Engineer: How does a small helical protein grip a site where aromatic rings sit beside a glycine-rich loop and an arginine? The target is a bacterial flavodoxin-like domain-containing protein, and the design is a 63-residue minibinder.

Target sequence: MSKSLVAYFSVTGTTKLVAQNLAEAIGADLYEIKPEVAYKTADLDWTNKQSRSSVEMADMSSRPAIQKPLPDMKYSVLYVGFPIWWYRVPSIINTFLESFDLTDVVVIPFATSGGSAMGKTNEALSPSCVGAVLKEGHRFSVHTSNDELKQWSESFNLGN

Starting binder: QSIFTKKEKKEMVKTLQKIYDAFMIALPKITFGGSKAKEDQKIEKILIKKMKSIQKIIAILEQ

The two are predicted to dock like this:
Amino acid sequence: MSKSLVAYFSVTGTTKLVAQNLAEAIGADLYEIKPEVAYKTADLDWTNKQSRSSVEMADMSSRPAIQKPLPDMKYSVLYVGFPIWWYRVPSIINTFLESFDLTDVVVIPFATSGGSAMGKTNEALSPSCVGAVLKEGHRFSVHTSNDELKQWSESFNLGN
Amino acid sequence: QSIFTKKEKKEMVKTLQKIYDAFMIALPKITFGGSKAKEDQKIEKILIKKMKSIQKIIAILEQ
Repeated sequence: MSKSLVAYFSVTGTTKLVAQNLAEAIGADLYEIKPEVAYKTADLDWTNKQSRSSVEMADMSSRPAIQKPLPDMKYSVLYVGFPIWWYRVPSIINTFLESFDLTDVVVIPFATSGGSAMGKTNEALSPSCVGAVLKEGHRFSVHTSNDELKQWSESFNLGN
Repeated sequence: QSIFTKKEKKEMVKTLQKIYDAFMIALPKITFGGSKAKEDQKIEKILIKKMKSIQKIIAILEQ
């Protein structure tokens, strides 16, 4: 039996829509990763080196806090969704992954972006996925259909 | 109706994403590397403008 969770971080709603559609398409549970301190519009300005996201992404050790309670990690497959910041994963995703023992959990990243492809997301996730099976992720447009999301999920052959 | 096929639009998006990421990799060297050269500041402004234009094109291609 494969049990799947779709966990996602979203500020502007784009990642949320893809994550909701993915969870529906594959029958997975859904969890929103909520920052303890919400991001404001000015915090997302990548053209400002003093914005919160720019400061966080310049510090590879940054671990923004997450609202409790965390989900019960009873899943064999974890899809983790996020917007791409600075060609990689927002540091709050590292906070989330590091909160669990992910031994033997299959971790599958997915992302949204206005401009970037997946960039260095898998490289940035790897230190927080010790013991896990980290898969290569995929960037989706907000218009990606449920059928396409399901086909992508099936391509990992997790029931074999 | 667009004259581009769905496949052509996806290929255009992939090409634009490569350009965008090349610029995004270059920006931290200027933004966080502490360059005070006037030439580097001019390049930074141009890169940001081009990156925003790329985002607009991708949004149109993917609607």

Analyst: It has to cover nonpolar surface while satisfying polar groups nearby. The binder's helix 1 runs from target S116 and A117 across target Y87, W86 and W46, while helix 2 reaches from target W46 past G114 and G115 to R139. All structures and outcomes here are model predictions, untested by experiment.

Engineer: Each round mutates the parent, the best design so far, and is compared with it. What does E62D do? In helix 2, E62 forms a salt bridge with target R139 and touches target S141.

Analyst: It ranks far lower, and no reliable binding arrangement emerges. Aspartate keeps the charge but is one carbon shorter, so the salt bridge probably depends on reach.

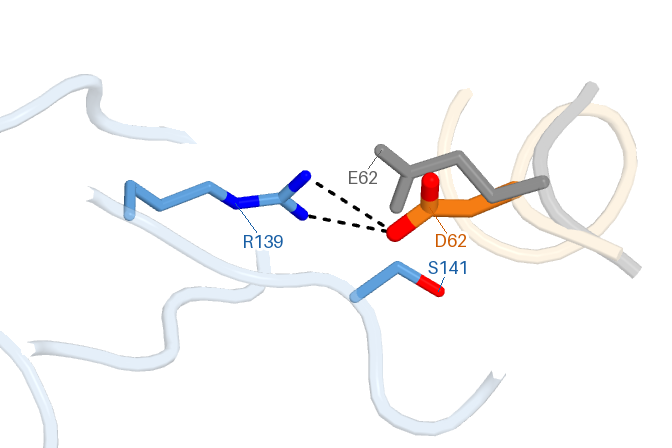
E62D near target R139 and S141, with the old side chain gray, the new one orange and target residues blue. Only one of the repeated predictions is pictured each time, with dashes for its possible hydrogen bonds; the text goes by what most predictions agree on, which may be fewer bonds.

Engineer: And E62L, replacing that same partner of target R139 and S141?

Analyst: Predicted binding is greatly reduced, again without a dependable pose. Leucine offers bulk but no charge, which suggests that nonpolar contact cannot replace the ion pair.

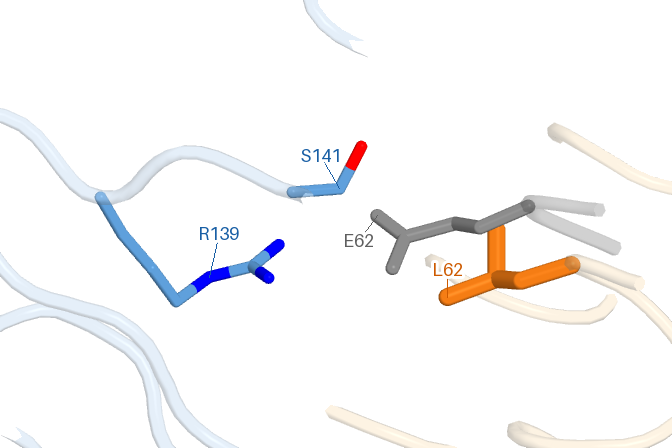
E62L beside target R139 and S141.

Engineer: In helix 1, L27 rests against target W46. How does L27I fare?

Analyst: It is predicted to be neutral, so the parent stays. I27 only grazes target W86, and binder F32 loses target S54. This leucine's exact fit against the tryptophan seems dispensable.

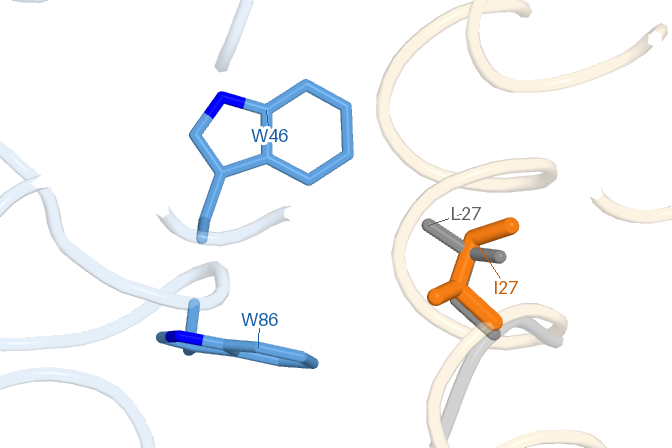
L27I with target W46 and W86.

Engineer: What about Q55R, where the helix 2 glutamine lies against target G114?

Analyst: That ranks lower. R55 still touches G114, so the contacts don't explain the drop.

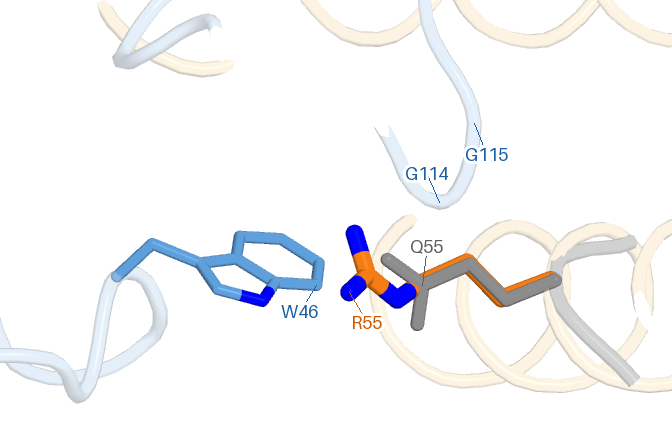
Q55R near target W46, G114 and G115.

Engineer: Binder M24 sits in helix 1 among target W46, W86 and Y87. What happens with M24H?

Analyst: The mutation is predicted to be deleterious. H24 keeps W86 and Y87 and hydrogen-bonds to target S116 and the Y87 backbone, but leaves W46. Binder K52 picks up W46, while binder F32 loses target K49. The new bonds may not repay the cost of taking a polar group out of water.

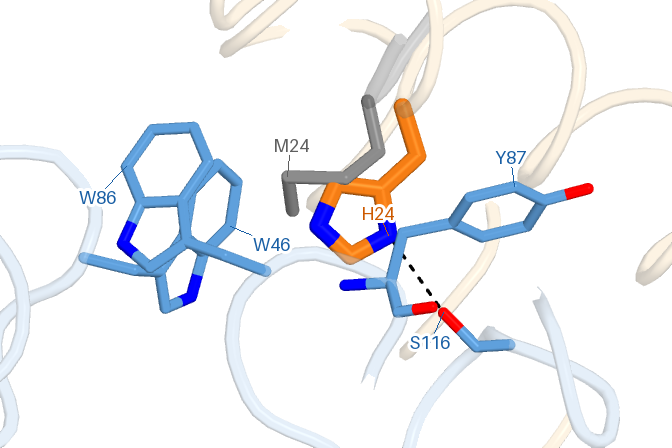
M24H among target W46, W86, Y87 and S116.

Engineer: I58, in helix 2, contacts target G115. Does I58L change anything?

Analyst: Predicted binding is reduced. L58 still meets G115, but binder M24 loses target W46 and binder Q55 loses target G114. Moving the side chain's branch point may shift how the helices sit.

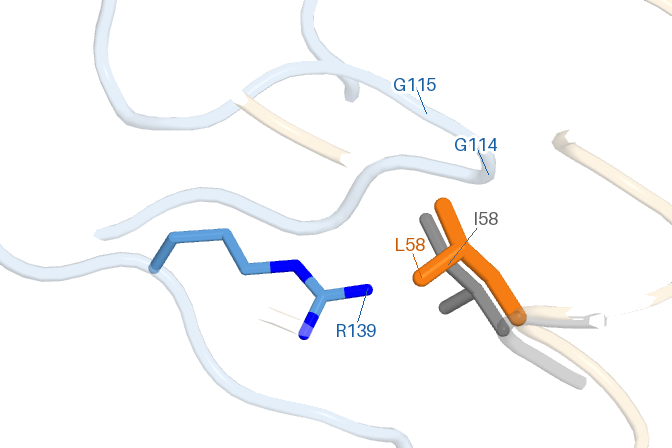
I58L beside target G114, G115 and R139.

Engineer: How about Q17R? That helix 1 glutamine lies on target S116 and A117.

Analyst: It is predicted to destabilize the complex. R17 hydrogen-bonds to the backbone of target G114 and G115 but comes against target R139, another positive charge. Binder D21 loses its hold on target S116 and binder M24 loses target W46, though binder K52 gains target T47. Repulsion and the disturbed contacts probably outweigh the gains.

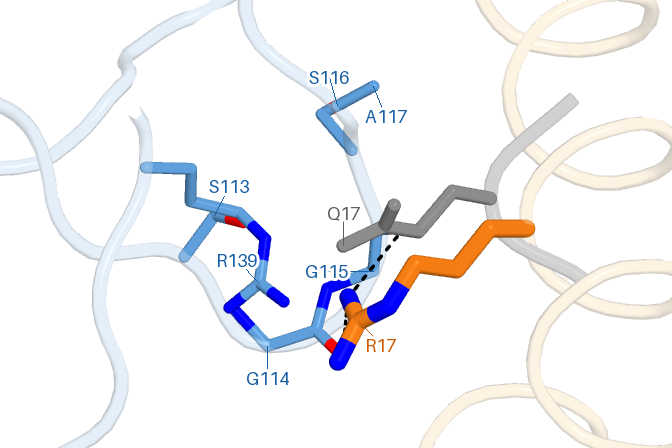
Q17R with the target's S113 to A117 segment and R139.

Engineer: Back at the methionine touching target W46, W86 and Y87, what does M24Q do?

Analyst: It ranks below the parent. Like histidine, Q24 keeps W86 and Y87, bonds to target S116 and the Y87 backbone, and gives up W46, which binder K52 now touches. Both results suggest that this aromatic cluster prefers a nonpolar partner.

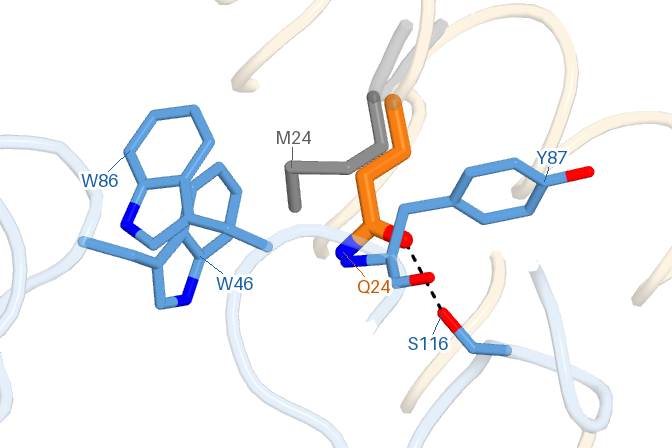
M24Q among target W46, W86, Y87 and S116.

Engineer: D21, in helix 1, hydrogen-bonds to target S116 and the backbone of target A117. What is predicted for D21I?

Analyst: A large loss in predicted binding, with no trustworthy placement of the binder. Isoleucine's side chain can make neither bond, so the aspartate probably anchors the helix to this loop.

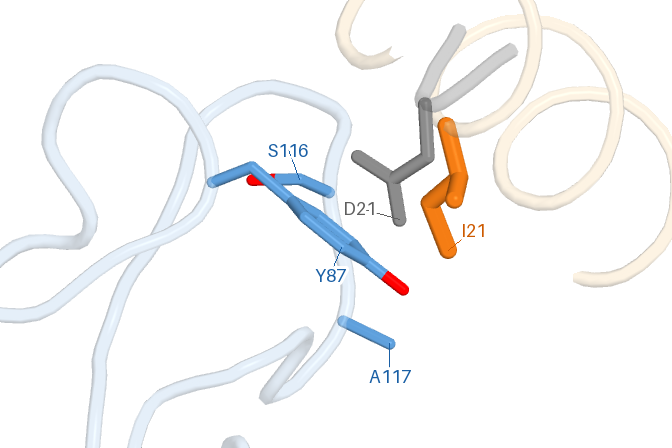
D21I near target Y87, S116 and A117.

Engineer: And L27E, at the leucine beside target W46?

Analyst: It ranks much lower, and the binder's position becomes uncertain. Since isoleucine is tolerated here, the likely trouble is burying a charge near the tryptophans.

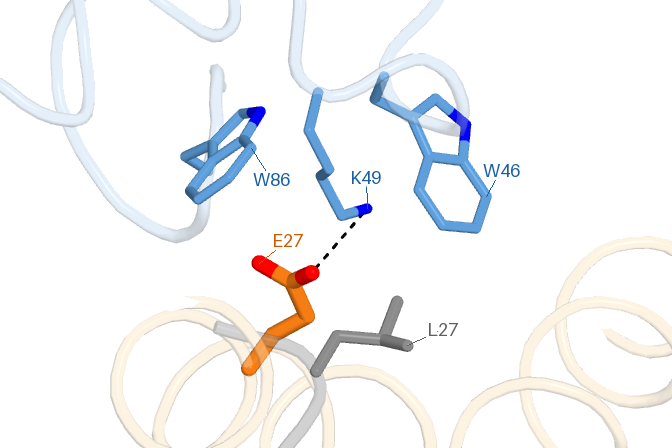
L27E with target W46, K49 and W86.

Engineer: T31, farther along helix 1, touches target K49. How does T31F do?

Analyst: Predicted binding is improved, and this becomes the parent. F31 keeps K49 and adds target T47, N48 and W86, although binder M24 loses target W46 and binder F32 loses K49. The larger ring plausibly fills space between the two target loops that threonine leaves open.

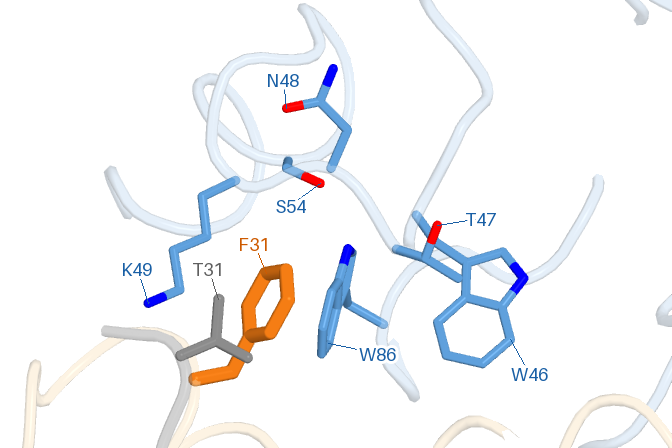
T31F among target W46, T47, N48, K49, S54 and W86.

Engineer: In helix 2, M51 leans on target W46. What follows from M51K?

Analyst: It is predicted to be strongly deleterious. K51 still touches W46 and binder F32 gains target M57, but binder D21 loses its bonds to target S116 and A117. A charge here may displace the binder enough to undo that distant anchor.

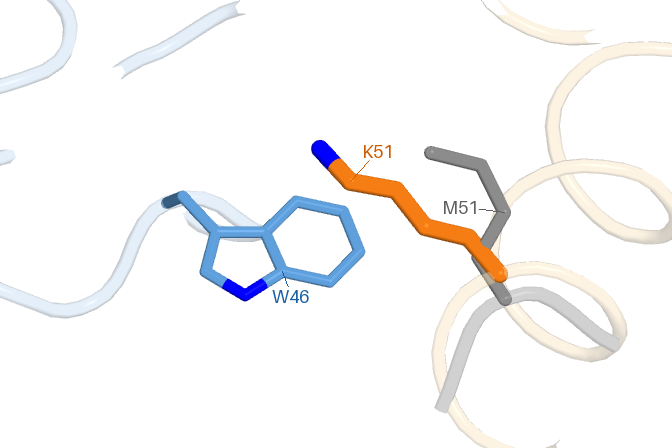
M51K beside target W46.

Engineer: What about P28M, where the helix 1 proline contacts target W86?

Analyst: This ranks higher and joins T31F in the parent. M28 reaches both W86 and target Y87, while binder F32 loses target S54. Wider aromatic coverage may help, as may restoring the backbone NH that proline lacks within a helix. This round cannot separate the two.

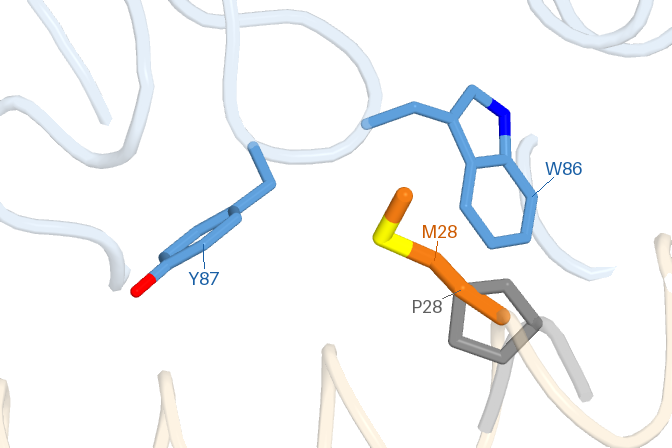
P28M with target W86 and Y87.

Engineer: In this parent, L27 touches target W46 and W86. What does L27Y bring?

Analyst: Predicted binding is essentially unchanged, so leucine stays. Y27 keeps both tryptophans and hydrogen-bonds to the W46 backbone. Binder F31 gains target N48 and S54, but binder M24 loses target Y87, so gains and losses may cancel.

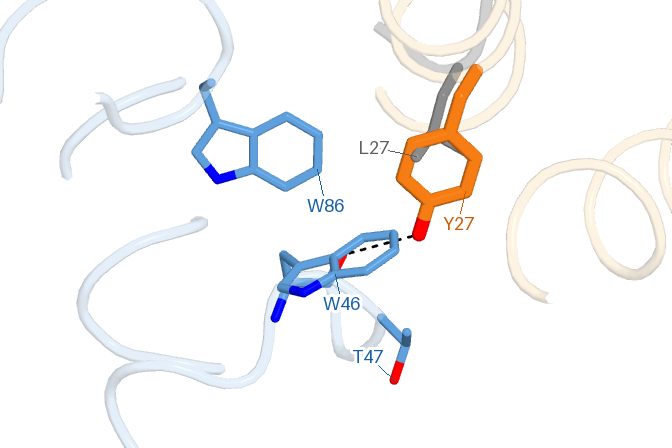
L27Y near target W46, T47 and W86.

Engineer: Binder M51 still rests on target W46. How does M51K fare with P28M present?

Analyst: It ranks far lower here too, this time with no credible pose. The added methionine apparently cannot compensate for a lysine against that ring.

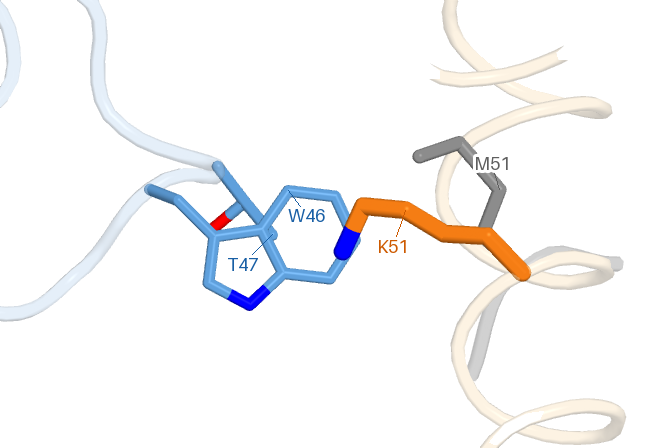
M51K laid onto the earlier design's pose, with target W46 and T47.

Engineer: I48, in helix 2, contacts target W46 and T47. What about I48Q?

Analyst: The mutation is predicted to be neutral and is not kept. Q48 touches the same residues. This position may be exposed enough for the amide to stay hydrated.

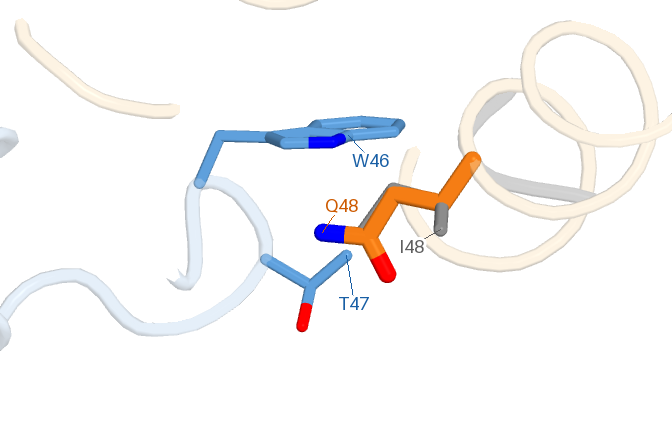
I48Q beside target W46 and T47.

Engineer: What does E62R do to the binder, given the glutamate's bridge to target R139 and contact with target S141?

Analyst: It is predicted to destabilize the complex severely. R62 puts a positive charge near R139, probably turning attraction into repulsion. Binder Q55 loses target G114, and binder Q17 trades its packing against target S116 and A117 for a bond to the S116 backbone.

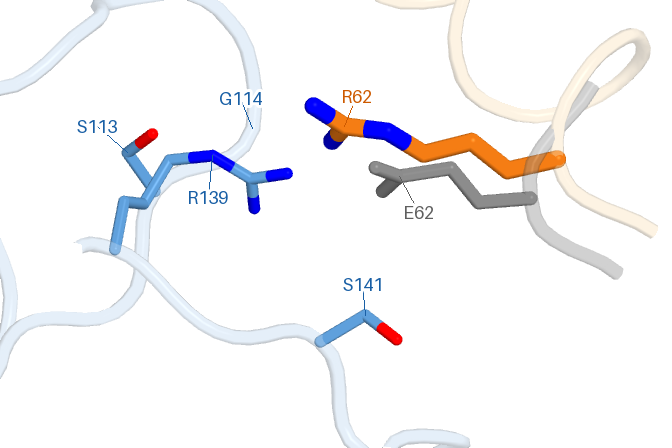
E62R with target S113, G114, R139 and S141.

Engineer: F32, in helix 1, now lies against target A58 and W86. How does F32K compare?

Analyst: It ranks about level, and the parent is retained. K32 makes no lasting contact with the target, binder M24 loses target Y87, and binder F31 loses target T47. The ring at 32 seems to contribute little, at least with F31 and M28 present.

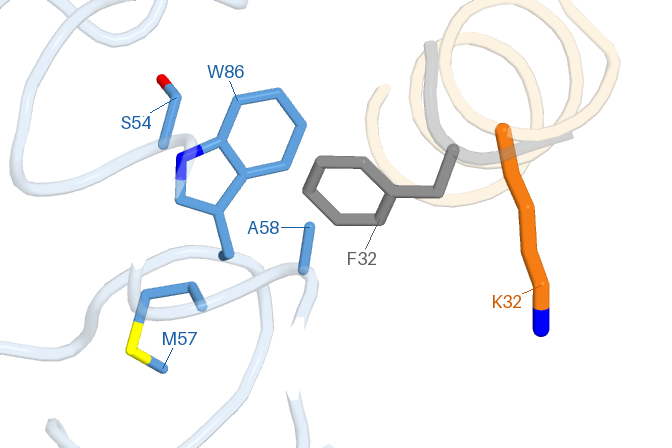
F32K near target S54, M57, A58 and W86.

Engineer: And M51D, at the methionine on target W46?

Analyst: Predicted binding is reduced. D51 only brushes W46, and binder Q17 and D21 both lose packing against target S116. The penalty is smaller than with lysine, but either charge seems a poor substitute for a nonpolar chain.

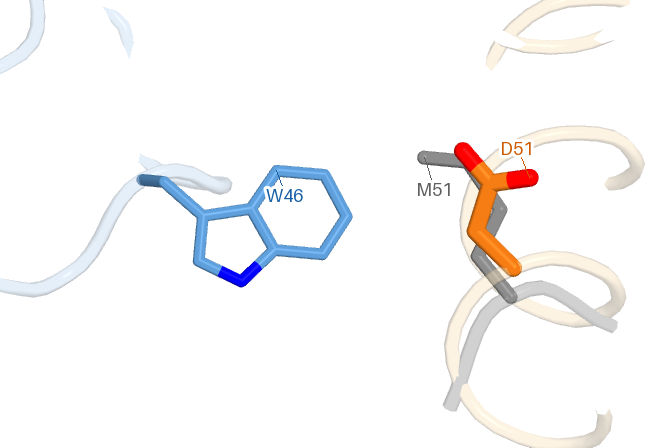
M51D beside target W46.

Engineer: Which design comes out best overall?

Analyst: T31F+P28M, which ranks far higher than the start and has a confidently predicted interface.

Final binder: QSIFTKKEKKEMVKTLQKIYDAFMIALMKIFFGGSKAKEDQKIEKILIKKMKSIQKIIAILEQ

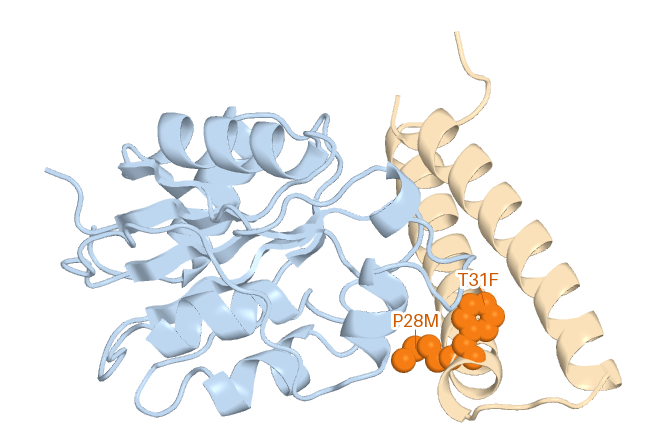
The whole final complex, with the target pale blue, the binder pale orange and the side chains of binder M28 and F31 as orange spheres.

Engineer: So what does this target want from a binder?

Analyst: The predictions favor nonpolar coverage of target W46, W86 and Y87, together with two acidic anchors. On the binder, that means methionine at 24, 28 and 51 and phenylalanine at 31. The anchors are D21, which hydrogen-bonds to target S116 and A117, and E62, which appears to need both its charge and its length to pair with target R139. Along the target's glycine-rich loop, binder Q17, Q55 and I58 are each preferred to the one alternative tried.

There is more freedom at binder position 27, which accepts leucine, isoleucine or tyrosine, at 48, which accepts glutamine, and at 32, which accepts lysine. The predictions disfavor glutamate at 27, either charge at 51, arginine at 17, 55 or 62, and removal of either anchor. They also disfavor polar replacements at 24, even ones that add hydrogen bonds.